Side-chain replacements in a nanobody designed against a DUF2203 protein

The starting design was a 118-residue nanobody (VHH), modelled against a loop near the N-terminus of a DUF2203 domain-containing protein from the Bacteroidota/Chlorobiota group. All structures and binding outcomes were computed rather than measured.

Target sequence: MRTFATAMQYHHVIHFMLAEAQAMLPQVIATLTEIRDLKHELDERGYDIRGHRYFTSLGTNGTAAYPPNVDKIIQLHQGLISQGVQVKDIEIGLVDFPTLRRNGEEVYLCFKLGEESIEYWHSIEDGFPGRQALDTL

Starting nanobody: EVQLVESGGGLVQPGGSLTLSCAASGFTVSDAFTAWYRQAPGKKRELVAGVFSGGDTRYMDSVKGRFTISRDNAKNSVYLQMNSLRAEDTAVYYCAAEDLSRDGYAYWGQGTLVTVSS

This is the structural model for those sequences.
């Protein structure tokens, strides 16, 4: 007997070829940079976005009044994830692009602000600390 | 509870047509990327067609011009119109959806079998 709830192993429905993700990278970098700069402005004014409803995993109702910067950050973040990009950490500009290895394994192409191109991948389970060079993909 | 329920699969002759339906509950299809995947015996699961929350569509090359994905927001459903069917279209077809407005993983339906045979 086979459970139908787990018939497919993929965690995501959008997968990127490497070239596709590399081509998106200038836009992704610009967006991550703007998010970082807007968040820095909020931090200098004493507003911690981790308390905002959109960013909290704890389900707090996020009633603190925030400047319009938060709305722009949310818009930019939504712009990335609506294309299938996984935004893992806006502080350091860490994103993952779901992809498939030649053997069919679903993994992430991994990029962090400050890097010049996508040069690493990791398993969904291992995350950023388990990054490997693309030649092992 | 999120559910995706496929229907409309069956036996059809080459050159024929079928419409697959995917009824969604527990989320709004217009907020998600919703897609049809297929898996033939001995083959890897492959994306057939998808529709983004904004309405843009994506098709695999071998089905362009023959298959059309569409979405009915009032019925919270996604459809795959399959025309000019060929033997190589024989597969189990799965509806999948990912709510791209938040972190999370995709939901998958149980699949519906399409057999194209003379």
């Amino acid at each position: 007997m086979r459970t139908f709830a787990t018939a497919m192993q993929y965690h995501h429905v959008i997968h990127f070829m490497l070239a596709e993700a590399q081509a998106m990278l200038p836009q992704v970098i610009a967006t991550l940079t703007e998010i970082r700069d807007l968040k820095h402005e909020l931090d200098e004014r004493g507003y911690d976005i981790r308390g905002h409803r959109y960013f909290t995993s704890l389900g707090t109702n996020g009633t603190a009044a925030y400047p319009p910067n938060v709305d722009k950050i949310i818009q930019l973040h939504q712009g990335l994830i609506s294309q299938g990009v996984q935004v893992k950490d806006i502080e350091i500009g860490l994103v993952d692009f779901p992809t498939l290895r030649r053997n069919g394994e679903e993994v992430y192409l991994c990029f962090k602000l400050g890097e010049e191109s996508i040069e690493y991948w990791h398993s969904i389970e291992d995350g950023f600390p388990g990054r490997q060079a693309l030649d092992t993909l | 509870e999120v559910q995706l329920v496929e229907s409309g699969g069956g036996l059809v002759q080459p050159g024929g047509s079928l419409t697959l339906s995917c009824a969604a509950s527990g989320f709004t299809v217009s907020d998600a990327f919703t897609a049809w995947y297929r898996q033939a015996p001995g083959k890897k699961r492959e994306l057939v067609a998808g529709v983004f929350s904004g309405g843009d569509t994506r098709y695999m090359d071998s089905v362009k011009g023959r298959f059309t994905i569409s979405r009915d927001n009032a019925k919270n459903s996604v459809y795959l119109q399959m025309n000019s069917l060929r033997a190589e279209d024989t597969a189990v077809y799965y509806c999948a959806a990912e709510d791209l407005s938040r972190d999370g993983y995709a939901y998958w339906g149980q699949g519906t079998l399409v057999t194209v045979s003379s």

Numbering is sequential along each chain and follows no antibody scheme. In CDR3, Glu98 hydrogen-bonded to target His12 and the Val13 backbone, Tyr105 lay against His11 and His12, and Ala106 paired its backbone with that of His11. Binder Phe33 and Phe52 covered target Ile14, while framework Tyr37 and Trp108 met target Tyr10. Beyond this loop, binder Leu100 rested on target Ser82 and Gly84, and binder Arg58 formed a salt bridge with target Glu20. Each candidate was made from, and compared with, the best design so far, called the reference.

1. Y105L replaced the CDR3 tyrosine lying against target His11 and His12. For this variant, predicted affinity fell relative to the reference. No reliable pose emerged, but leucine may have been a poor substitute for a flat ring beside the histidines.

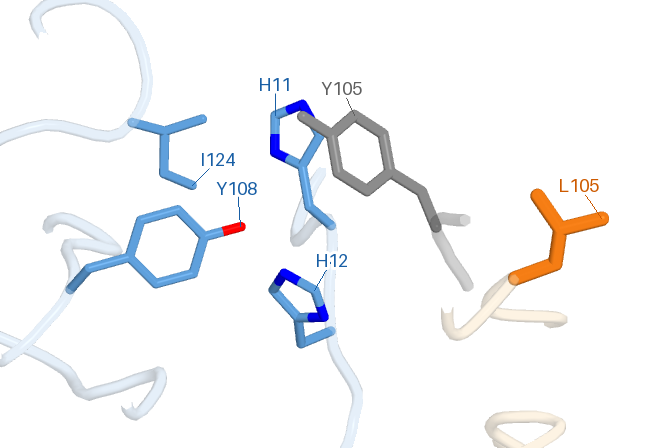
Y105L near target His11 and His12, with the old side chain gray, the new one orange and target residues blue. Only one of the repeated predictions is pictured each time, with dashes for its possible hydrogen bonds; the text goes by what most predictions agree on, which may be fewer bonds.

2. V51Y/D56S changed two CDR2 residues that had no persistent contact with the target. Given this pair, predicted binding rose, and the candidate became the reference. Neither new side chain engaged the target, so the contacts did not explain the gain.

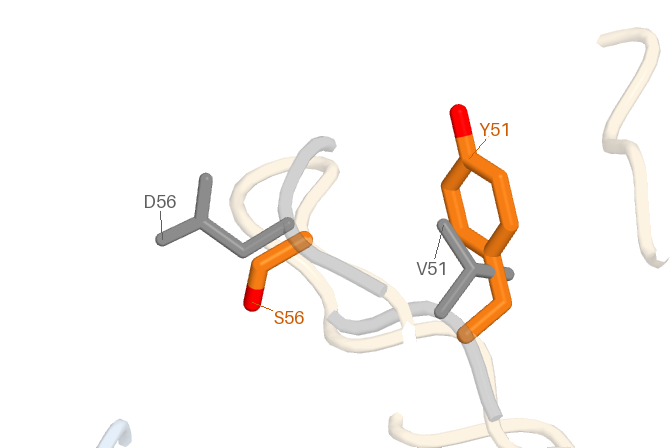
V51Y/D56S, with no target residue near enough to draw.

3. Y51V/Y105R restored valine at a position away from the interface and put arginine in place of the ring against target His11 and His12. Following these replacements, the complex was predicted to be much less stable. Its arrangement was uncertain; losing the ring and undoing part of the previous change could both have contributed.

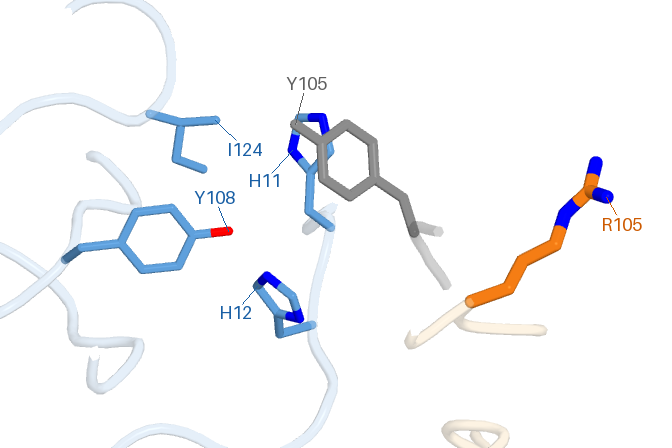
Y105R beside target His11, His12, Tyr108 and Ile124.

4. A35M/A106K enlarged two binder alanines: Ala35 grazed target Val13, and Ala106 sat against His12 while bonding to the His11 backbone. The replacements greatly reduced predicted affinity. The nanobody could not be placed with confidence, perhaps because one or both sites lacked room for a long side chain.

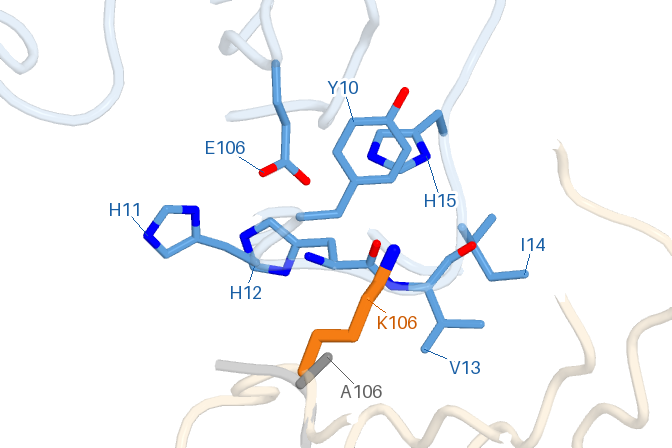
A106K laid onto the reference pose, near target residues Tyr10 to His15.

5. E98Q/Y105S altered the glutamate bonded to target His12 and the Val13 backbone, along with the tyrosine against His11 and His12. For this candidate, predicted affinity fell sharply, and no dependable pose was found. Glutamine lacks the charge of glutamate and serine has no ring, so either could have loosened the hold on the loop.

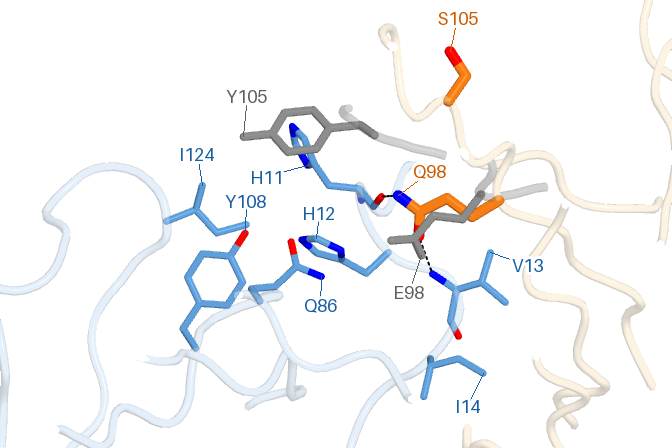
E98Q/Y105S with target His11, His12, Val13 and Ile14.

6. R102S/Y105R removed a CDR3 arginine that had no steady partner and exchanged the tyrosine on target His11 and His12 for arginine. With these changes, modelled binding dropped. Arg105 only brushed His11; elsewhere, binder Arg58 gained a hydrogen bond to the target His15 backbone, and binder Arg45 lost its contact with target Tyr10. The missing ring was the likeliest cause.

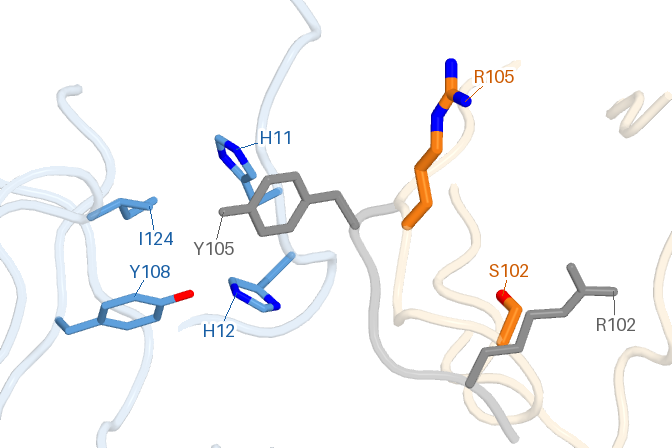
R102S/Y105R with target His11, His12, Tyr108 and Ile124.

7. A35Y/E98H put rings in place of the alanine grazing target Val13 and the glutamate bonded to His12 and Val13. Afterwards, the modelled complex was far less stable and had no well-defined pose. Crowding at position 35 and lost hydrogen bonds at position 98 were both plausible.

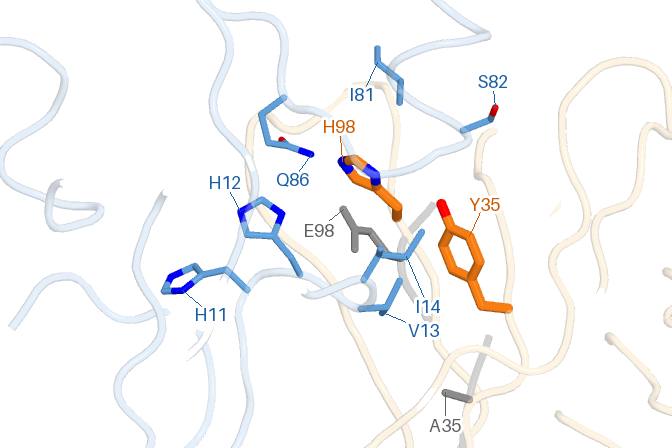
A35Y/E98H with target His12, Val13, Ile14 and their neighbours.

8. F52D/Y105F placed an acid where binder Phe52 covered target Ile14 and removed the hydroxyl from the ring against His11 and His12. The pair strongly reduced predicted affinity. No trustworthy contacts could be read, but aspartate would cover a hydrophobic residue poorly and might be repelled by target Glu20.

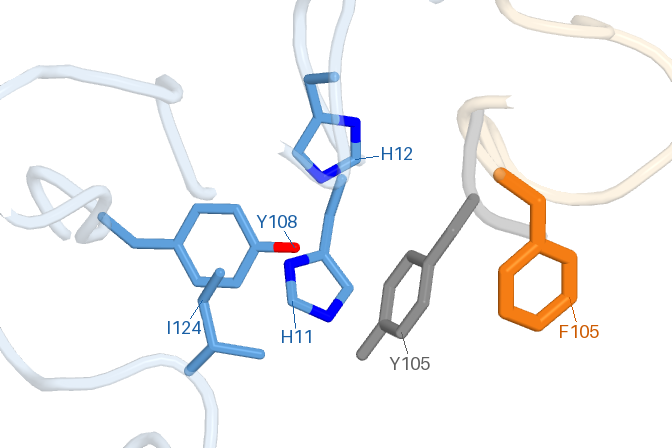
Y105F laid onto the reference pose, beside target His11 and His12.

9. A96L/L100V enlarged a CDR3 alanine that lightly touched target Val13 and shortened the leucine that, in this reference, rested on target Ile81. For this variant, expected affinity fell steeply. The pose was unresolved; Leu96 may have crowded the loop, or Val100 may have fallen short of the helix carrying Ile81.

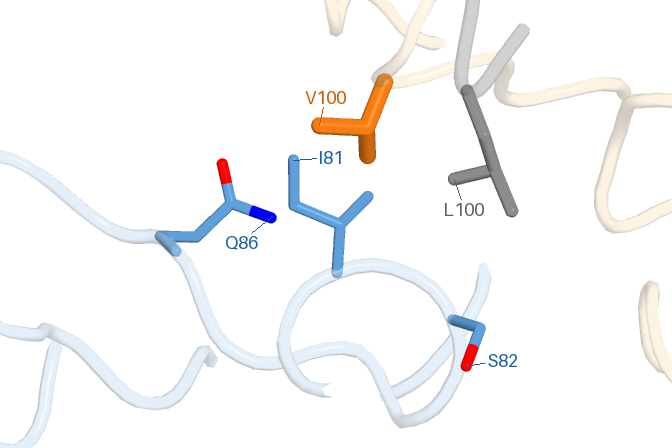
L100V laid onto the reference pose, near target Ile81, Ser82 and Gln86.

10. F52R exchanged the CDR2 ring on target Ile14 for arginine. Predicted binding stayed about level, and the reference was retained. Arg52 still lay against Ile14 and added a salt bridge to target Glu20. Binder Ser53 gained a hydrogen bond to the target Ser82 backbone, while binder Arg45 left target Tyr10. The long aliphatic stem of arginine apparently stood in for the ring.

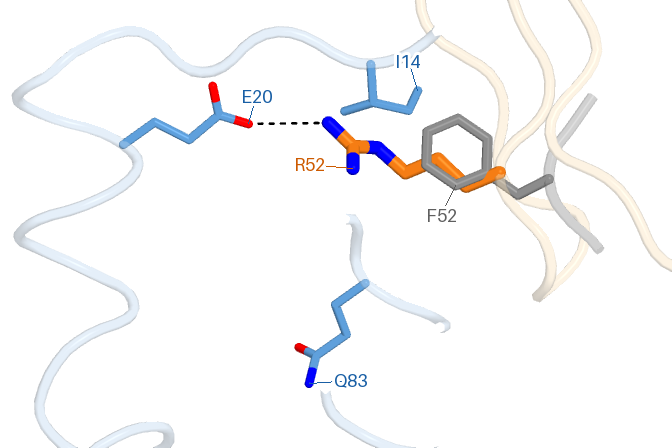
F52R with target Ile14, Glu20 and Gln83.

11. Y105T put a short, branched residue in place of the tyrosine against target His11 and His12. Following this replacement, the computed complex was less stable. Thr105 scarcely reached His11, and a new bond from binder Arg58 to the target His15 backbone seemingly could not offset the lost packing.

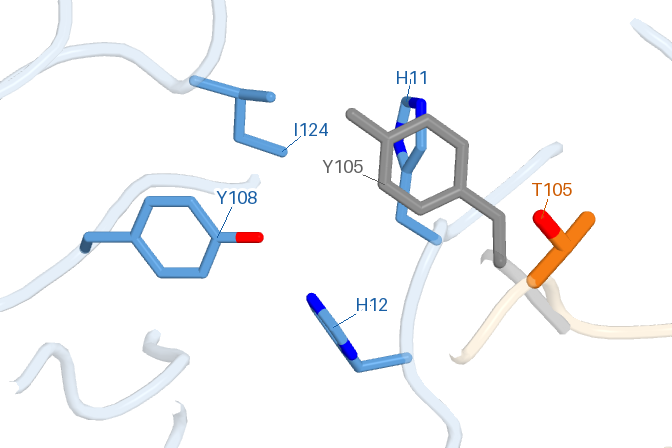
Y105T beside target His11, His12, Tyr108 and Ile124.

12. A35Y/L100V changed the alanine next to target Val13 and the leucine on target Ile81. Together they greatly reduced predicted affinity, leaving no credible pose. Each had appeared in another poorly ranked pair, but neither was tested alone, so excess bulk at position 35 could not be separated from lost reach at position 100.

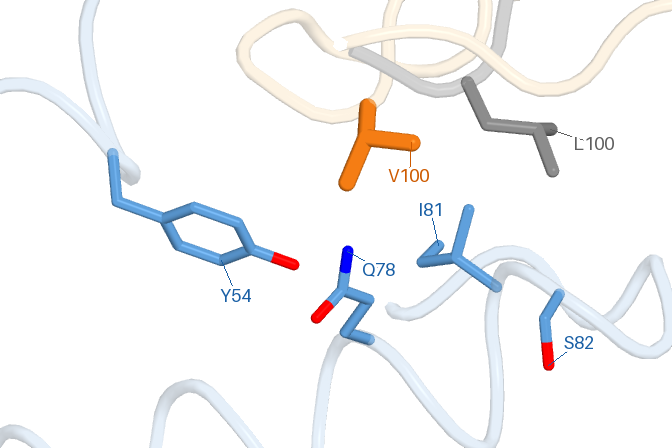
L100V with target Tyr54, Gln78, Ile81 and Ser82.

13. Y51V/L100F reverted the noncontacting CDR2 tyrosine and replaced the leucine on target Ile81 with phenylalanine. For this candidate, predicted affinity fell far below that of the reference. The binding geometry was uncertain. A rigid ring may have fitted poorly against the helix, although the reversion could also have mattered.

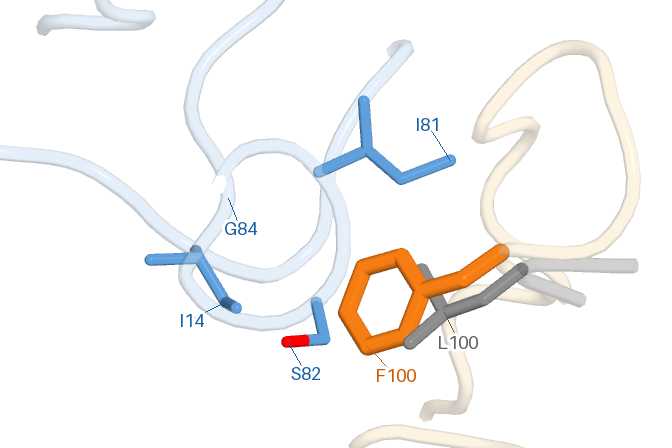
L100F with target Ile14, Ile81, Ser82 and Gly84.

14. R58P/A106S replaced an arginine that now only skimmed target Ile14 and His15, and the alanine held against His11 and His12. Given both changes, expected binding dropped steeply, with no convincing pose. Proline may have distorted the CDR2 backbone, or the serine hydroxyl may have been awkward so close to the target loop.

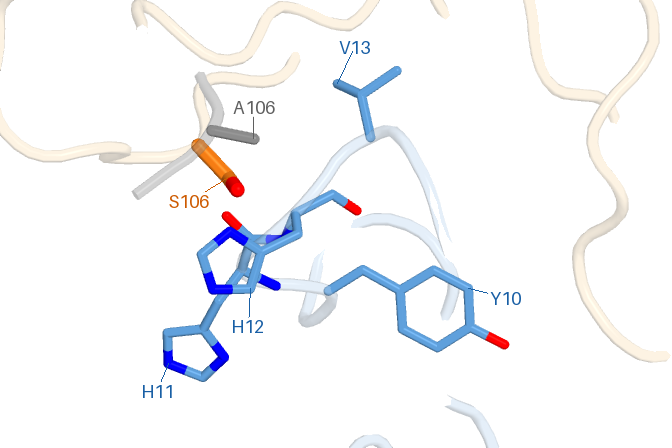
A106S laid onto the reference pose, near target residues Tyr10 to Val13.

15. A96L/L100I enlarged the alanine bordering target Val13 and swapped the leucine on Ile81 for its isomer. The resulting complex was predicted to be much less stable, and its contacts could not be assigned. Both candidates carrying Leu96 fared badly, which suggested crowding, but both also had a β-branched residue at position 100.

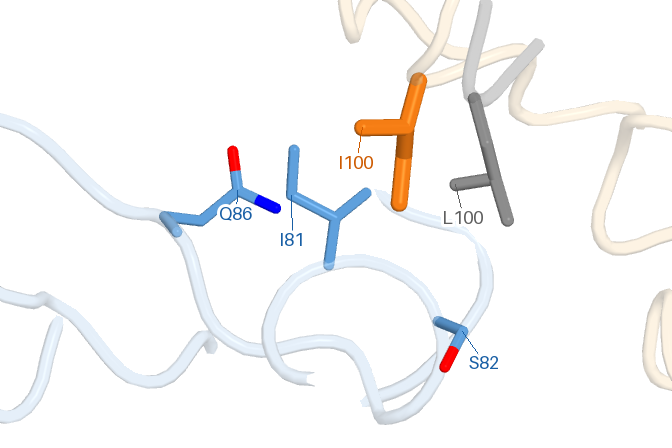
L100I laid onto the reference pose, near target Ile81, Ser82 and Gln86.

16. A106Y changed only the alanine that bonded to the target His11 backbone and touched His12. This replacement greatly reduced predicted affinity. Although no reliable pose was obtained, the single change supported the inference that the closely paired backbones left little space for a large side chain.

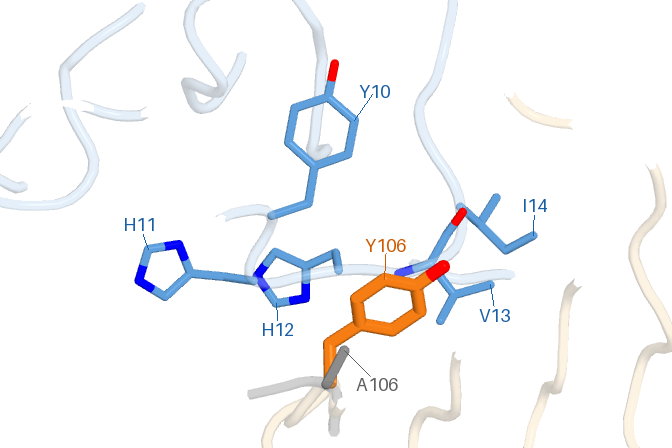
A106Y laid onto the reference pose, near target residues Tyr10 to Ile14.

17. T28S removed a methyl group from a CDR1 residue with no lasting target contact. For this variant, predicted affinity rose, and it became the reference, retaining V51Y/D56S. Ser28 made no steady contact either, leaving the improvement unexplained.

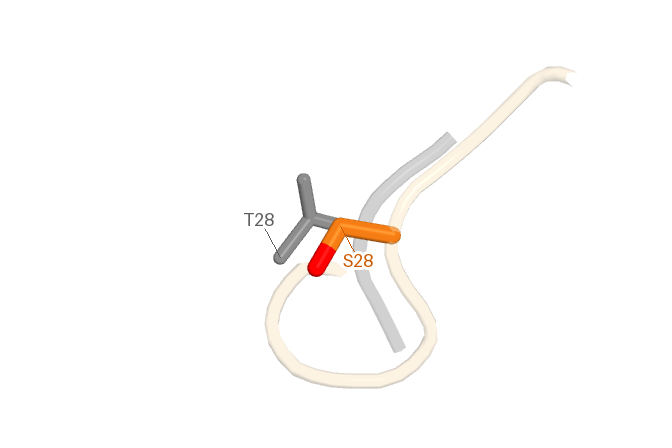
T28S, with no target residue near enough to draw.

18. F33T/Y105F shrank the CDR1 residue that now spanned target Val13, Ile14, Ser82 and Gly84, and removed the hydroxyl from the tyrosine on His11. With this pair, predicted binding rose greatly, and the candidate became the reference. The pose shifted: Thr33 kept Val13 and Ile14, while Phe105 lay along target Gln9, Tyr10 and His11. Binder Ala35 settled onto Val13, and binder Phe52 reached target Phe16 and Gln83. In exchange, binder Tyr37 left Tyr10, and binder Ala106 lost its contacts with His11 and His12. The smaller residue at position 33 may have let the nanobody reseat, but neither replacement was tested alone.

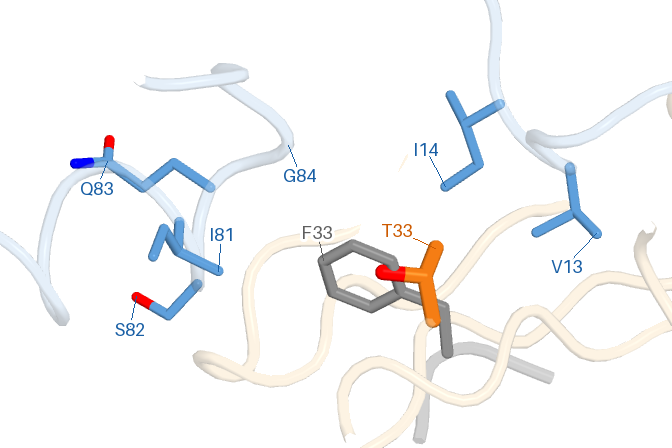
F33T with target Val13, Ile14 and residues Ile81 to Gly84.

The best design overall was candidate 18, carrying T28S/F33T/V51Y/D56S/Y105F. It was predicted to bind far better than the starting nanobody, and its interface was modelled with confidence.

Final nanobody: EVQLVESGGGLVQPGGSLTLSCAASGFSVSDATTAWYRQAPGKKRELVAGYFSGGSTRYMDSVKGRFTISRDNAKNSVYLQMNSLRAEDTAVYYCAAEDLSRDGFAYWGQGTLVTVSS

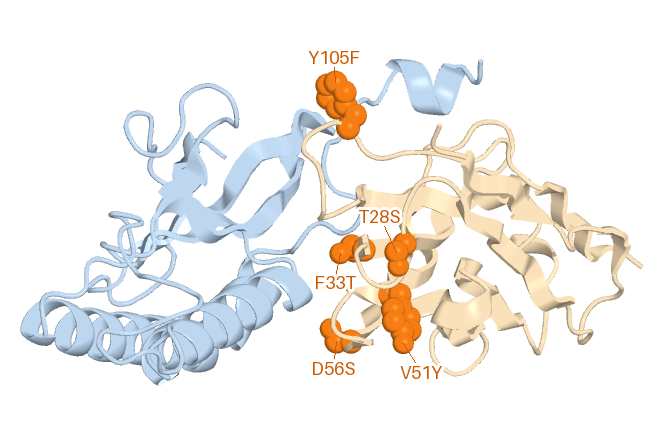
The final complex, with the target pale blue, the binder pale orange and side chains that differ from the start as orange spheres.

The predictions favored a close fit around the target loop from Gln9 to Phe16. Target Val13 was central, surrounded by binder Thr33, Ala35, Tyr37, Ala96 and Glu98. Tyr37 and Glu98 hydrogen-bonded to its backbone, and Glu98 also bonded to target His12. Backbone bonds from binder Ala106 to target Tyr10 and from binder Gly54 to target Ser82 flanked this core, together with the salt bridge from binder Arg58 to target Glu20.

On the binder, the clearest predicted preferences were an aromatic ring at position 105 and a small residue at 106. Position 52 accepted phenylalanine or arginine, both able to cover target Ile14, and threonine at 33 was favored in combination with Phe105. Paired replacements argued less directly for keeping alanine at 35 and 96, glutamate at 98 and leucine at 100. The models disfavored nonaromatic residues at 105 and bulk at 106, and probably also bulk at 35 or 96, aspartate at 52 and proline at 58.